The target is a DUF551 domain-containing protein from Morganella morganii.

Target sequence: MNTNMVRLRKDTAPGRPEFAADCRTRHRQKEMKMEWIKCSEKMPEDRSGVLLWDADIEEVISGHYSHKTQLFYHHGHLIENEITHWCMPPQPPDGG

Starting antibody Fv, numbered sequentially along each chain: VH: QVQLQQPGTELVKPGASVKLSCKASGYTSKKSNMHWVKQRPGQGLEWIGHIHPKTGRTNYNEKFKRMATLTVDKSSSTAYMQLSSLTSEDSAVYYCARHTVHGNTITSYWGQGTSVTVSS VL: EIQMTQTTSSLSASLGDRVTISCRASQDIENLVNWYQQKPDGTVKLLIYYSSKLASGVPSRFSGSGSGTDYSLTISNLEQEDIATYFCQQDVNYQRTFGGGTKLEIK

Here is the predicted structure of the unmutated complex.
């Protein structure tokens, strides 16, 4: 499995270096597509660490979903905002 | 430093409405919800609801849904809670509160509370 | 729904003591519990979240523990400024139920 596909590289637009840690992949995303999954279609695995689209503030945040409560949490805190999409985070940088 | 400013007291007649204010001052994250909490002596604390300062999106405790209305004025950084059809059971201190996330830690800011007295 | 019970309504202790305040949930809340301090003047602040995580700016003499339905707040080396009422609160869902509070006084 090629973990290099999740490395962060900024080449989609000038002036956007600070948002590199989100679900967006490197410029090679023309060949590969980061998949945002709608919460209306499928929820994350129980307590799996994922990236979340917070529709109220229009930002990506980290967190997890509880199948028991059917709610999202960030660092042990209940997320009060509307979460509409999620995706698996990129794998750690390849440096071994 | 972040502060939430609330008026100290409100005197209201039964059956009337009151609009409570909560003004945020100082540097604050405008990304966190403003929460409202009721405290009657001997009854503990009850969460009423919250409102997002940017979108105006609200969630309410079902117990309060028919009598409380949350709004925000973005230009003045002020959140409001209107309580309608008040009875003596609504006499309480009402707090506004906001949680702020910094990295991997959380803190909270609470107003000093507004004491609402419903009396004839 | 989820009830939070603090059976001790008031507690007296001496300066320098270690004090433990208990809170029981009506169901397993998986460490999703906050602890708040309310000073006599009404000032409220968050002390602990997620059962044991210290909120920003809170002295390390405060700690939290527990699991399942049973949780506690511990104050070590009690100081005069710790005179307050302490509330637990479930952070599992939007009802966000509070315990009844435990008032701490210094002898």
């Amino acid at each position: 499995m090629n973990t290099n596909m999740v490395r962060l590289r900024k080449d989609t637009a000038p002036g956007r270096p600070e948002f590199a840690a989100d679900c967006r992949t490197r410029h090679r995303q023309k060949e590969m597509k980061m998949e945002w999954i709608k919460c209306s279609e499928k929820m994350p695995e129980d307590r799996s660490g994922v990236l979340l689209w917070d529709a109220d503030i229009e930002e990506v945040i980290s967190g997890h979903y509880s199948h028991k409560t059917q709610l999202f949490y960030h660092h042990g805190h209940l997320i009060e905002n509307e979460i509409t999409h999620w995706c698996m985070p990129p794998q750690p940088p390849d440096g071994g | 430093q972040v502060q939430l400013q609330q008026p100290g007291t409100e005197l209201v007649k039964p059956g009337a409405s009151v609009k409570l204010s909560c003004k945020a001052s100082g540097y604050t994250s405008k990304k966190s919800n403003m929460h409202w909490v009721k405290q009657r002596p001997g009854q503990g604390l009850e969460w009423i609801g919250h409102i997002h300062p940017k979108t105006g999106r609200t969630n309410y405790n079902e117990k309060f849904k028919r009598m409380a209305t949350l709004t925000v004025d973005k230009s003045s950084s002020t959140a409001y809670m209107q309580l309608s059809s008040l009875t003596s059971e609504d006499s309480a201190v009402y707090y506004c509160a906001r949680h702020t996330v910094h990295g991997n830690t959380i803190t909270s800011y609470w107003g000093q509370g507004t004491s609402v007295t419903v009396s004839s | 729904e989820i009830q939070m019970t603090q059976t001790t309504s008031s507690l007296s202790a001496s300066l320098g003591d270690r004090v433990t305040i208990s809170c029981r949930a009506s169901q397993d809340i998986e460490n999703l519990v906050n602890w708040y301090q309310q000073k006599p003047d009404g000032t409220v602040k968050l002390l602990i979240y997620y059962s044991s995580k210290l909120a920003s700016g809170v002295p390390s003499r405060f700690s939290g523990s527990g699991s399942g339905t049973d949780y506690s707040l511990t104050i070590s080396n009690l100081e005069q400024e710790d005179i307050a009422t302490y509330f637990c609160q479930q952070d599992v869902n939007y009802q966000r139920t509070f315990g009844g509070g435990t008032k701490l006084e210094i002898k």

All structures and binding effects described here are computer predictions, not laboratory measurements.

## Mutant 1: VL 32

Binding to the target under VL p.Leu32Tyr is predicted to improve. Leucine in this CDR-L1 position rests against target Tyr73 and Gly76. Tyrosine keeps that packing and adds a hydrogen bond to target His64. A ring with a polar tip can do both jobs, which likely explains the gain, even though VL Asp91 loses a hydrogen bond to the backbone of target Leu78. The edit is carried forward.

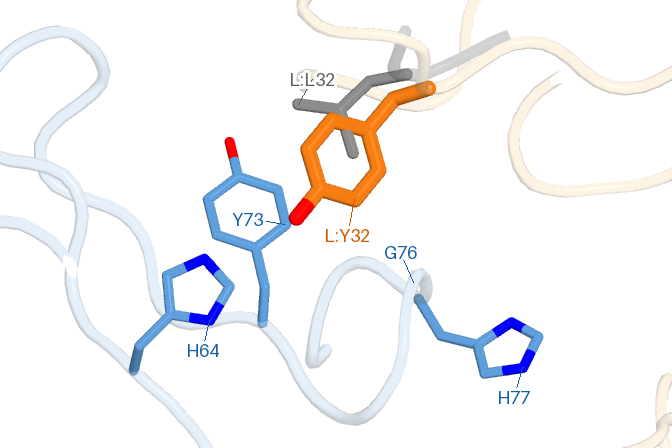
VL p.Leu32Tyr near target His64, Tyr73, Gly76 and His77, with the old side chain gray, the new one orange and target residues blue. Throughout, dashed lines are the polar contacts of just the one model drawn; the description keeps to bonds found in a majority of the models.

## Mutant 2: VH 31 and VL 28

VH p.Lys31Arg with VL p.Asp28Asn is predicted to be affinity-neutral. Arginine preserves lysine's charge, its salt bridge to target Glu59 and its contact with Ile57, and adds a backbone hydrogen bond to target Asn81. VL 28 only grazes target Lys68 in either form. Neither edit is kept.

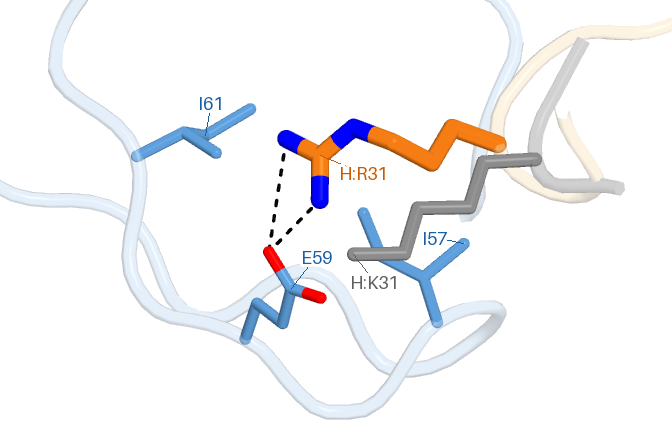
VH p.Lys31Arg beside target Ile57, Glu59 and Ile61.

## Mutant 3: VH 57 and VL 94

Against the target, VH p.Arg57Thr with VL p.Tyr94Val makes for a worse predicted binder. VH Arg57 had formed a salt bridge with target Asp56, while VL Tyr94 lay against target Leu78 and Glu80 and hydrogen-bonded to the nearby backbone. Neither shorter replacement holds a steady contact, and the pose shifts. Either loss could be responsible.

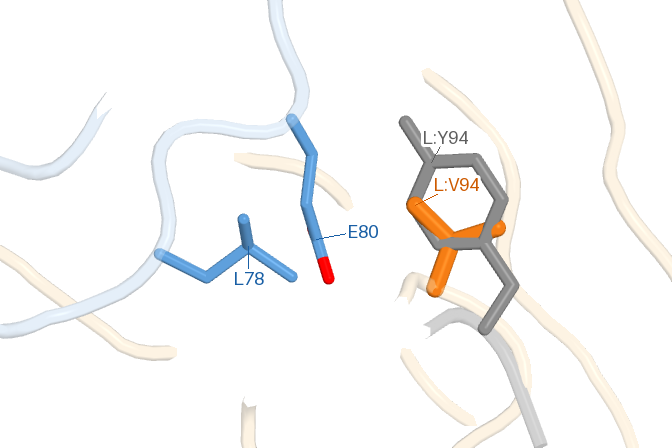
VL p.Tyr94Val with target Leu78 and Glu80, the old binder overlaid on the new pose.

## Mutant 4: VL 91

VL p.Asp91Gly is flagged as probably indistinguishable from the running best in predicted binding. This CDR-L3 aspartate only brushes target Tyr73 and Leu78, and so does glycine. The side chain seems to contribute little here, and the aspartate stays.

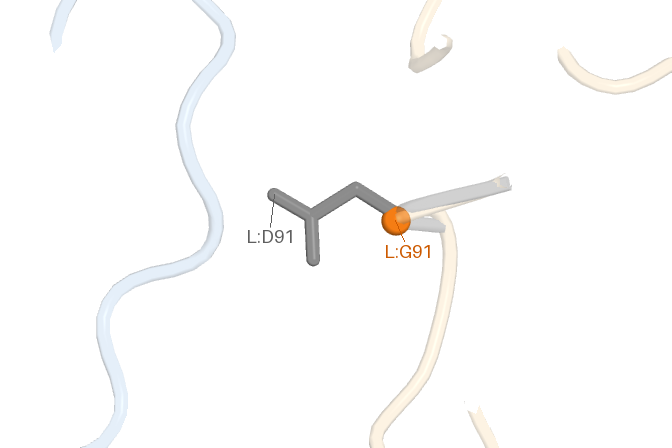
VL p.Asp91Gly, the old binder overlaid on the new pose, with no target residue near enough to draw.

## Mutant 5: VH 54 and VL 94

With VH p.Lys54Arg and VL p.Tyr94Phe, predicted binding improves. In CDR-H2, lysine hardly reached the target. Arginine, whose broad charged tip offers several hydrogen-bond donors, forms a salt bridge with target Glu58 and bonds to the backbone of Ala55 and Asp56. VL Phe94 gives up tyrosine's hydrogen bonds but retains the packing and extends it to target Leu71. The credit cannot be divided, and both edits enter the running best.

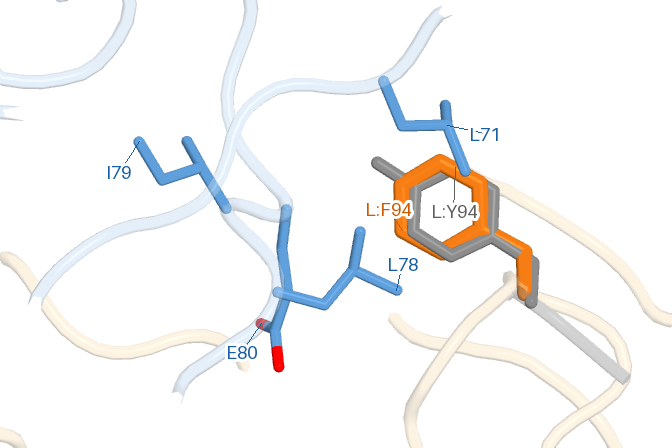
VL p.Tyr94Phe among target Leu71, Leu78, Ile79 and Glu80.

## Mutant 6: VH 55, VL 91 and VL 94

The combination of VH p.Thr55Val, VL p.Asp91Tyr and VL p.Phe94Gly is predicted to be strongly affinity-reducing. Valine lacks threonine's hydroxyl and loses the hydrogen bond to target Asp56. Glycine removes the ring that covered target Leu71, Leu78 and Glu80. VL Tyr91 makes new contacts with target Tyr73, Gly76 and Leu78, but these apparently cannot cover the losses.

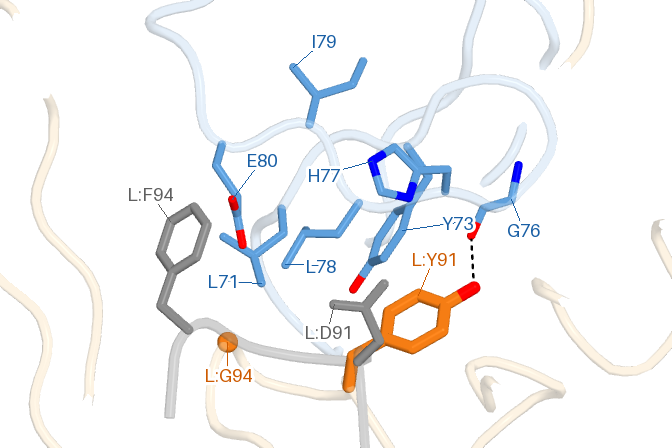
VL p.Asp91Tyr and p.Phe94Gly near target Leu71, Tyr73, Gly76, Leu78 and Glu80.

## Mutant 7: VH 52 and VL 50

VH p.His52Met with VL p.Tyr50Ser makes for an essentially unchanged binder in the prediction. Methionine leans on target Asp56 as histidine did. Serine stays against target Gly76 and adds a hydrogen bond to its backbone. Neither ring appears essential, and the running best stands.

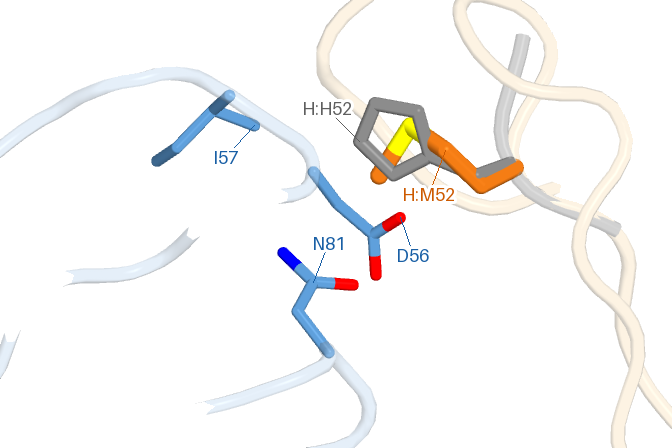
VH p.His52Met beside target Asp56, Ile57 and Asn81.

## Mutant 8: VL 96

For VL p.Arg96Lys, the prediction is binding probably indistinguishable from the running best. Lysine loses arginine's packing against target Glu80 but keeps the salt bridge, suggesting that either positive side chain can serve this CDR-L3 position. Arginine is retained.

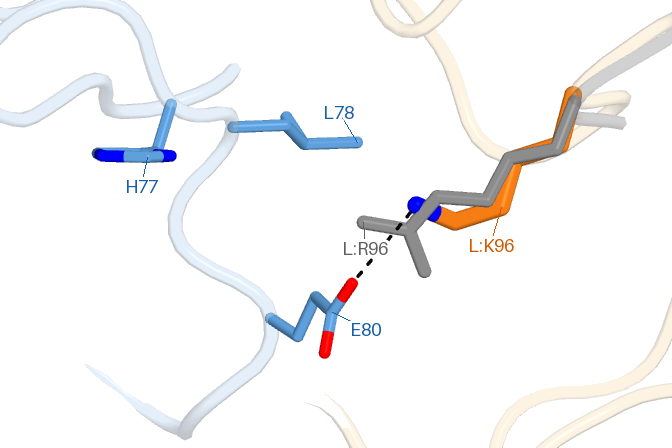
VL p.Arg96Lys near target His77, Leu78 and Glu80.

## Mutant 9: VH 101, VL 92 and VL 94

Binding under VH p.Val101Leu, VL p.Val92Ile and VL p.Phe94Tyr is predicted to be preserved. VH 101 loses its contact with target His77, while VL Ile92 gains one with target Thr69. VL Tyr94 covers the same patch as phenylalanine and regains a hydrogen bond to the backbone of target Ile79. Either aromatic ring seems to fit, and none of the edits is adopted.

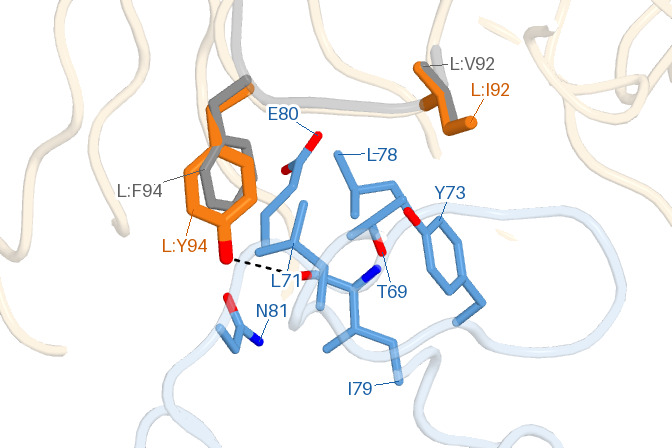
VL p.Phe94Tyr and p.Val92Ile near target Thr69, Leu71, Tyr73, Leu78, Ile79 and Glu80.

## Mutant 10: VH 52, VL 92 and VL 94

Together, VH p.His52Phe, VL p.Val92Leu and VL p.Phe94Thr are predicted to be strongly affinity-reducing. VL Leu92 picks up target Thr69, much as isoleucine did, but VL Thr94 no longer reaches target Leu71 or Leu78. VH Phe52 extends beyond target Asp56 to Glu80 and Asn81, and VH Asn33 and His35 lose their hydrogen bonds to Glu80. Both the missing VL ring and a disturbed polar network are plausible causes.

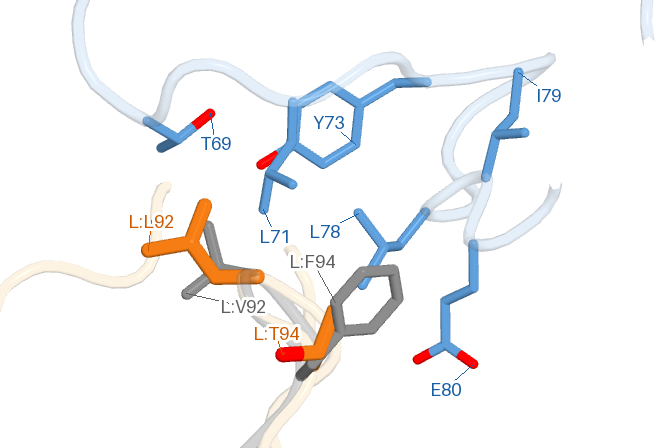
VL p.Val92Leu and p.Phe94Thr near target Thr69, Leu71, Tyr73, Leu78 and Glu80.

## Mutant 11: VH 52

Against the target, VH p.His52Asp makes for a far worse predicted binder. Histidine sat against target Asp56, whereas aspartate loses that contact and only skims Ile57 and Asn81. VH Asn33 and Arg54 also lose contacts. Repulsion is the likely cause, since the edit brings a negative charge to an acidic surface where uncharged methionine was tolerated.

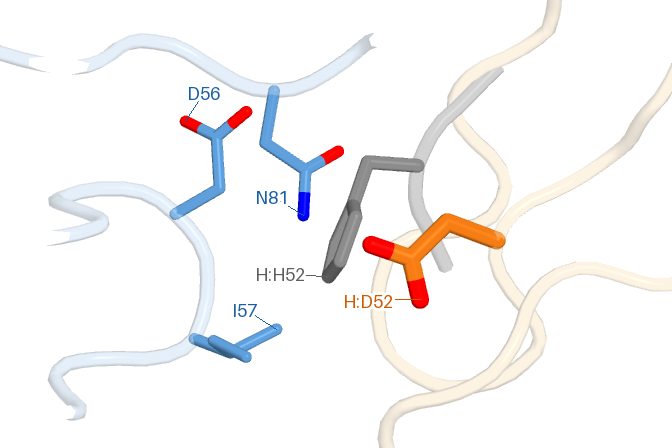
VH p.His52Asp beside target Asp56, Ile57 and Asn81.

## Mutant 12: VH 33, VH 103 and VL 50

VH p.Asn33Tyr, VH p.Gly103Ser and VL p.Tyr50Ser are flagged as probably far looser than the running best in predicted binding. No reliable pose emerges, so new contacts cannot be read. VH Asn33 had hydrogen-bonded to target Glu80 and Asn81, and a bulky ring may not fit there. VL Ser50 was tolerated in mutant 7, but the change at VH Gly103, on the fringe of target His74 and His75, cannot be ruled out.

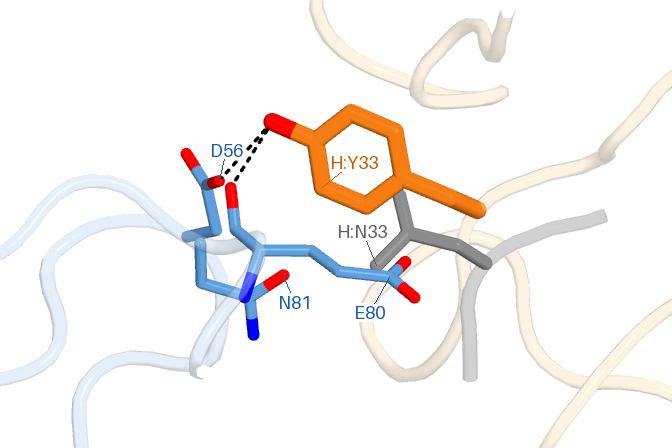
VH p.Asn33Tyr with target Asp56, Glu80 and Asn81.

## Mutant 13: VH 57

Predicted binding under VH p.Arg57Ile is severely impaired. Arginine had paired with target Asp56, lain against Glu82 and hydrogen-bonded to the backbone of Glu80. Isoleucine makes no lasting contact, and nearby VH Arg54 loses its salt bridge to target Glu58. This isolated edit, consistent with mutant 3, suggests that the acidic patch needs a long, positive side chain.

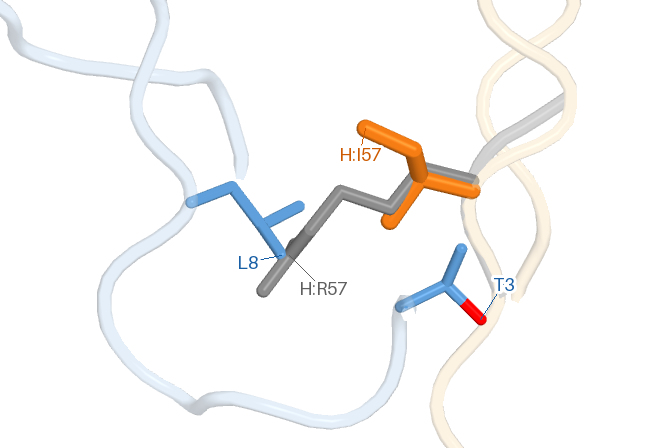
VH p.Arg57Ile with target Thr3 and Leu8, the old binder overlaid on the new pose.

## Mutant 14: VL 28, 50 and 94

The set of VL p.Asp28Arg, p.Tyr50Glu and p.Phe94Ile is predicted to be strongly affinity-reducing. VL Glu50 gains a salt bridge to target Arg47, but VL Arg28 brings a like charge close to target Lys68. VL Ile94 holds target Leu78 while losing Leu71 and Glu80, so hydrophobicity alone does not reproduce the ring's coverage. Repulsion and lost packing may both contribute.

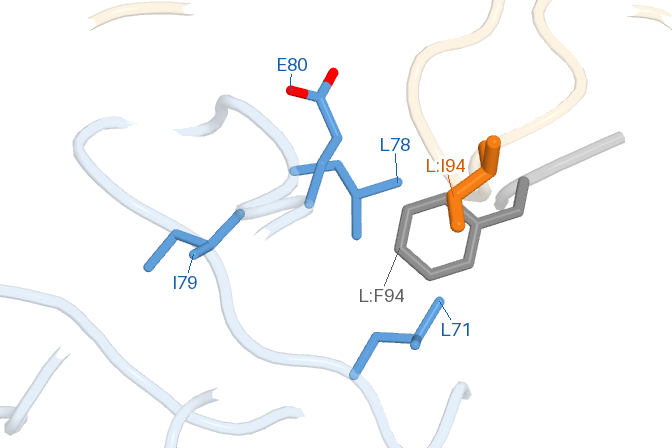
VL p.Phe94Ile among target Leu71, Leu78, Ile79 and Glu80.

## Mutant 15: VL 49, 50 and 94

VL p.Tyr49Pro, p.Tyr50Arg and p.Phe94Val make for a far worse predicted binder. The complex is too uncertain for contacts to explain the result. The edits strip away two rings near target Gly76 and a third over Leu71, Leu78 and Glu80. Proline at framework position 49 could also distort the base of CDR-L2.

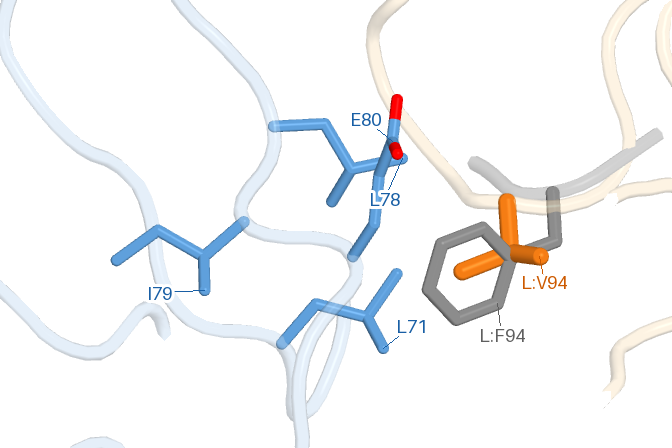
VL p.Phe94Val with target Leu71, Leu78, Ile79 and Glu80, the mutant overlaid on the earlier design's pose.

## Mutant 16: VL 96

VL p.Arg96Ile is flagged as probably looser than the running best in predicted binding. The salt bridge to target Glu80 disappears, and isoleucine scarcely reaches that residue. Since lysine kept the bridge and was tolerated, positive charge appears to be what matters here.

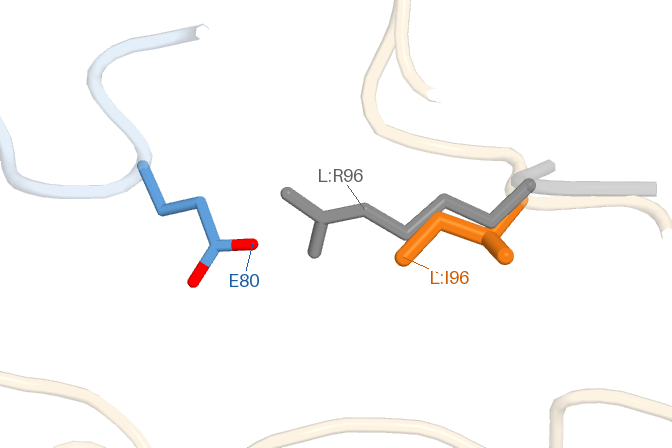
VL p.Arg96Ile with target Glu80, the old binder overlaid on the new pose.

## Mutant 17: VH 29, VH 52 and VL 55

Binding under VH p.Ser29Asp, VH p.His52Asn and VL p.Ala55Glu is predicted to improve. VH Asn52 keeps the contact with target Asp56, offering roughly aspartate's shape without its charge. VH 29 remains without a steady contact, and VL Glu55 only just reaches target His77. Elsewhere, VH Lys31 gains a hydrogen bond to the backbone of target Ile57, while VL Tyr32 and Val92 lose contacts. These changes do not clearly explain the gain. All three edits are carried forward.

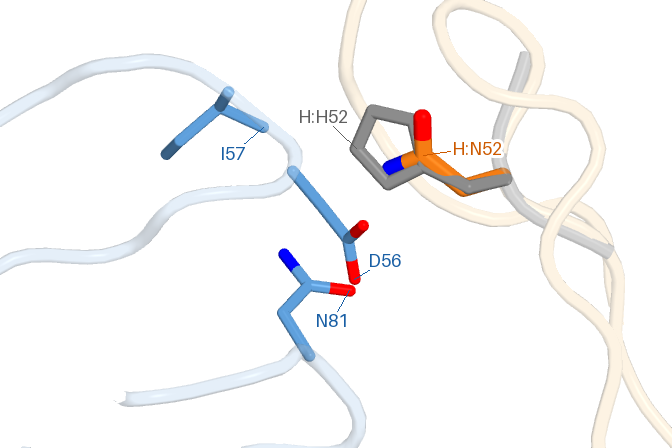
VH p.His52Asn with target Asp56, Ile57 and Asn81, the old binder overlaid on the new pose.

## Mutant 18: VH 55 and 103

VH p.Thr55Ser with VH p.Gly103Pro is predicted to be affinity-enhancing. Serine keeps the hydroxyl and the hydrogen bond to target Asp56. In CDR-H3, glycine had no stable contact, but with proline the backbone there hydrogen-bonds to target His74 and His75. VH His102 also bonds to target His74, and VH His99 to target Glu80. Proline may stiffen the loop in a useful shape, although neither edit is tested alone. Both are kept.

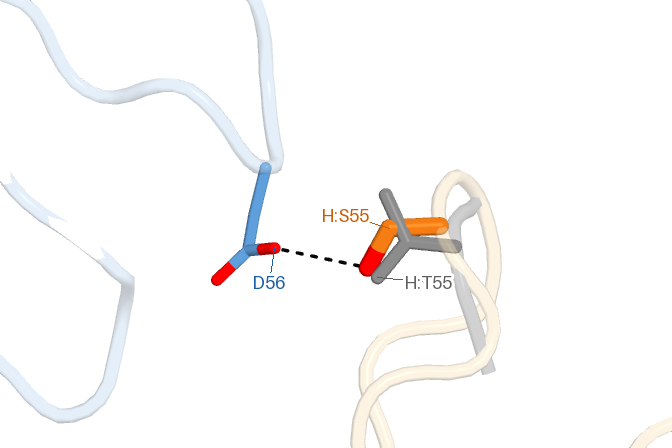
VH p.Thr55Ser beside target Asp56.

## What this target wants

Mutant 18 is the best design overall, with a confidently modelled interface and far better predicted binding than the start. It carries VH p.Ser29Asp, p.His52Asn, p.Lys54Arg, p.Thr55Ser and p.Gly103Pro, plus VL p.Leu32Tyr, p.Ala55Glu and p.Tyr94Phe.

Final sequence: VH: QVQLQQPGTELVKPGASVKLSCKASGYTDKKSNMHWVKQRPGQGLEWIGHINPRSGRTNYNEKFKRMATLTVDKSSSTAYMQLSSLTSEDSAVYYCARHTVHPNTITSYWGQGTSVTVSS VL: EIQMTQTTSSLSASLGDRVTISCRASQDIENYVNWYQQKPDGTVKLLIYYSSKLESGVPSRFSGSGSGTDYSLTISNLEQEDIATYFCQQDVNFQRTFGGGTKLEIK

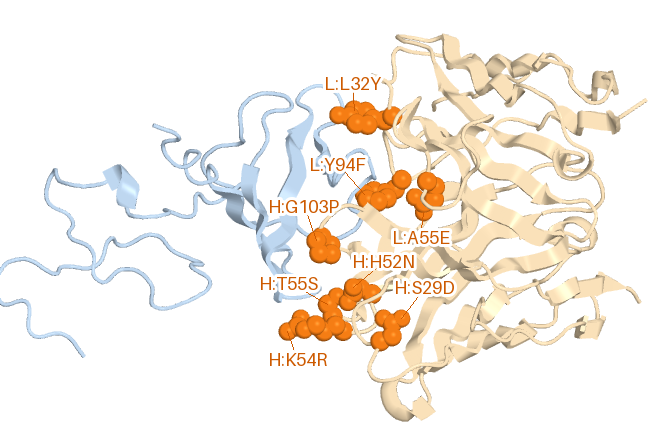
The final complex, with the target pale blue, the binder pale orange and side chains that differ from the start as orange spheres.

The predictions favor positive charges and hydrogen-bond donors facing the target's acidic residues. The clearest cases are VH Arg57 at target Asp56 and arginine or lysine at VL 96 for target Glu80. VH Arg54 and Lys31 add salt bridges to target Glu58 and Glu59, while VH Asn33, His35 and His99 hydrogen-bond to Glu80. Beside target Asp56, the favored designs have an uncharged residue such as asparagine at VH 52 and a small hydroxyl side chain at VH 55.

They also favor tyrosine at VL 32, reaching target His64 and Tyr73, and a CDR-H3 with Pro103 lying along target His74 and His75. VL 94 appears to want phenylalanine or tyrosine: every smaller replacement belongs to a mutant with weaker predicted binding, though always alongside other edits.

The changes to avoid, by these predictions, are a negative charge at VH 52 and hydrophobic replacements for the positive side chains at VH 57 and VL 96. On less direct evidence, it also seems best to keep the ring at VL 94 and to avoid bulk at VH 33 or positive charge near target Lys68.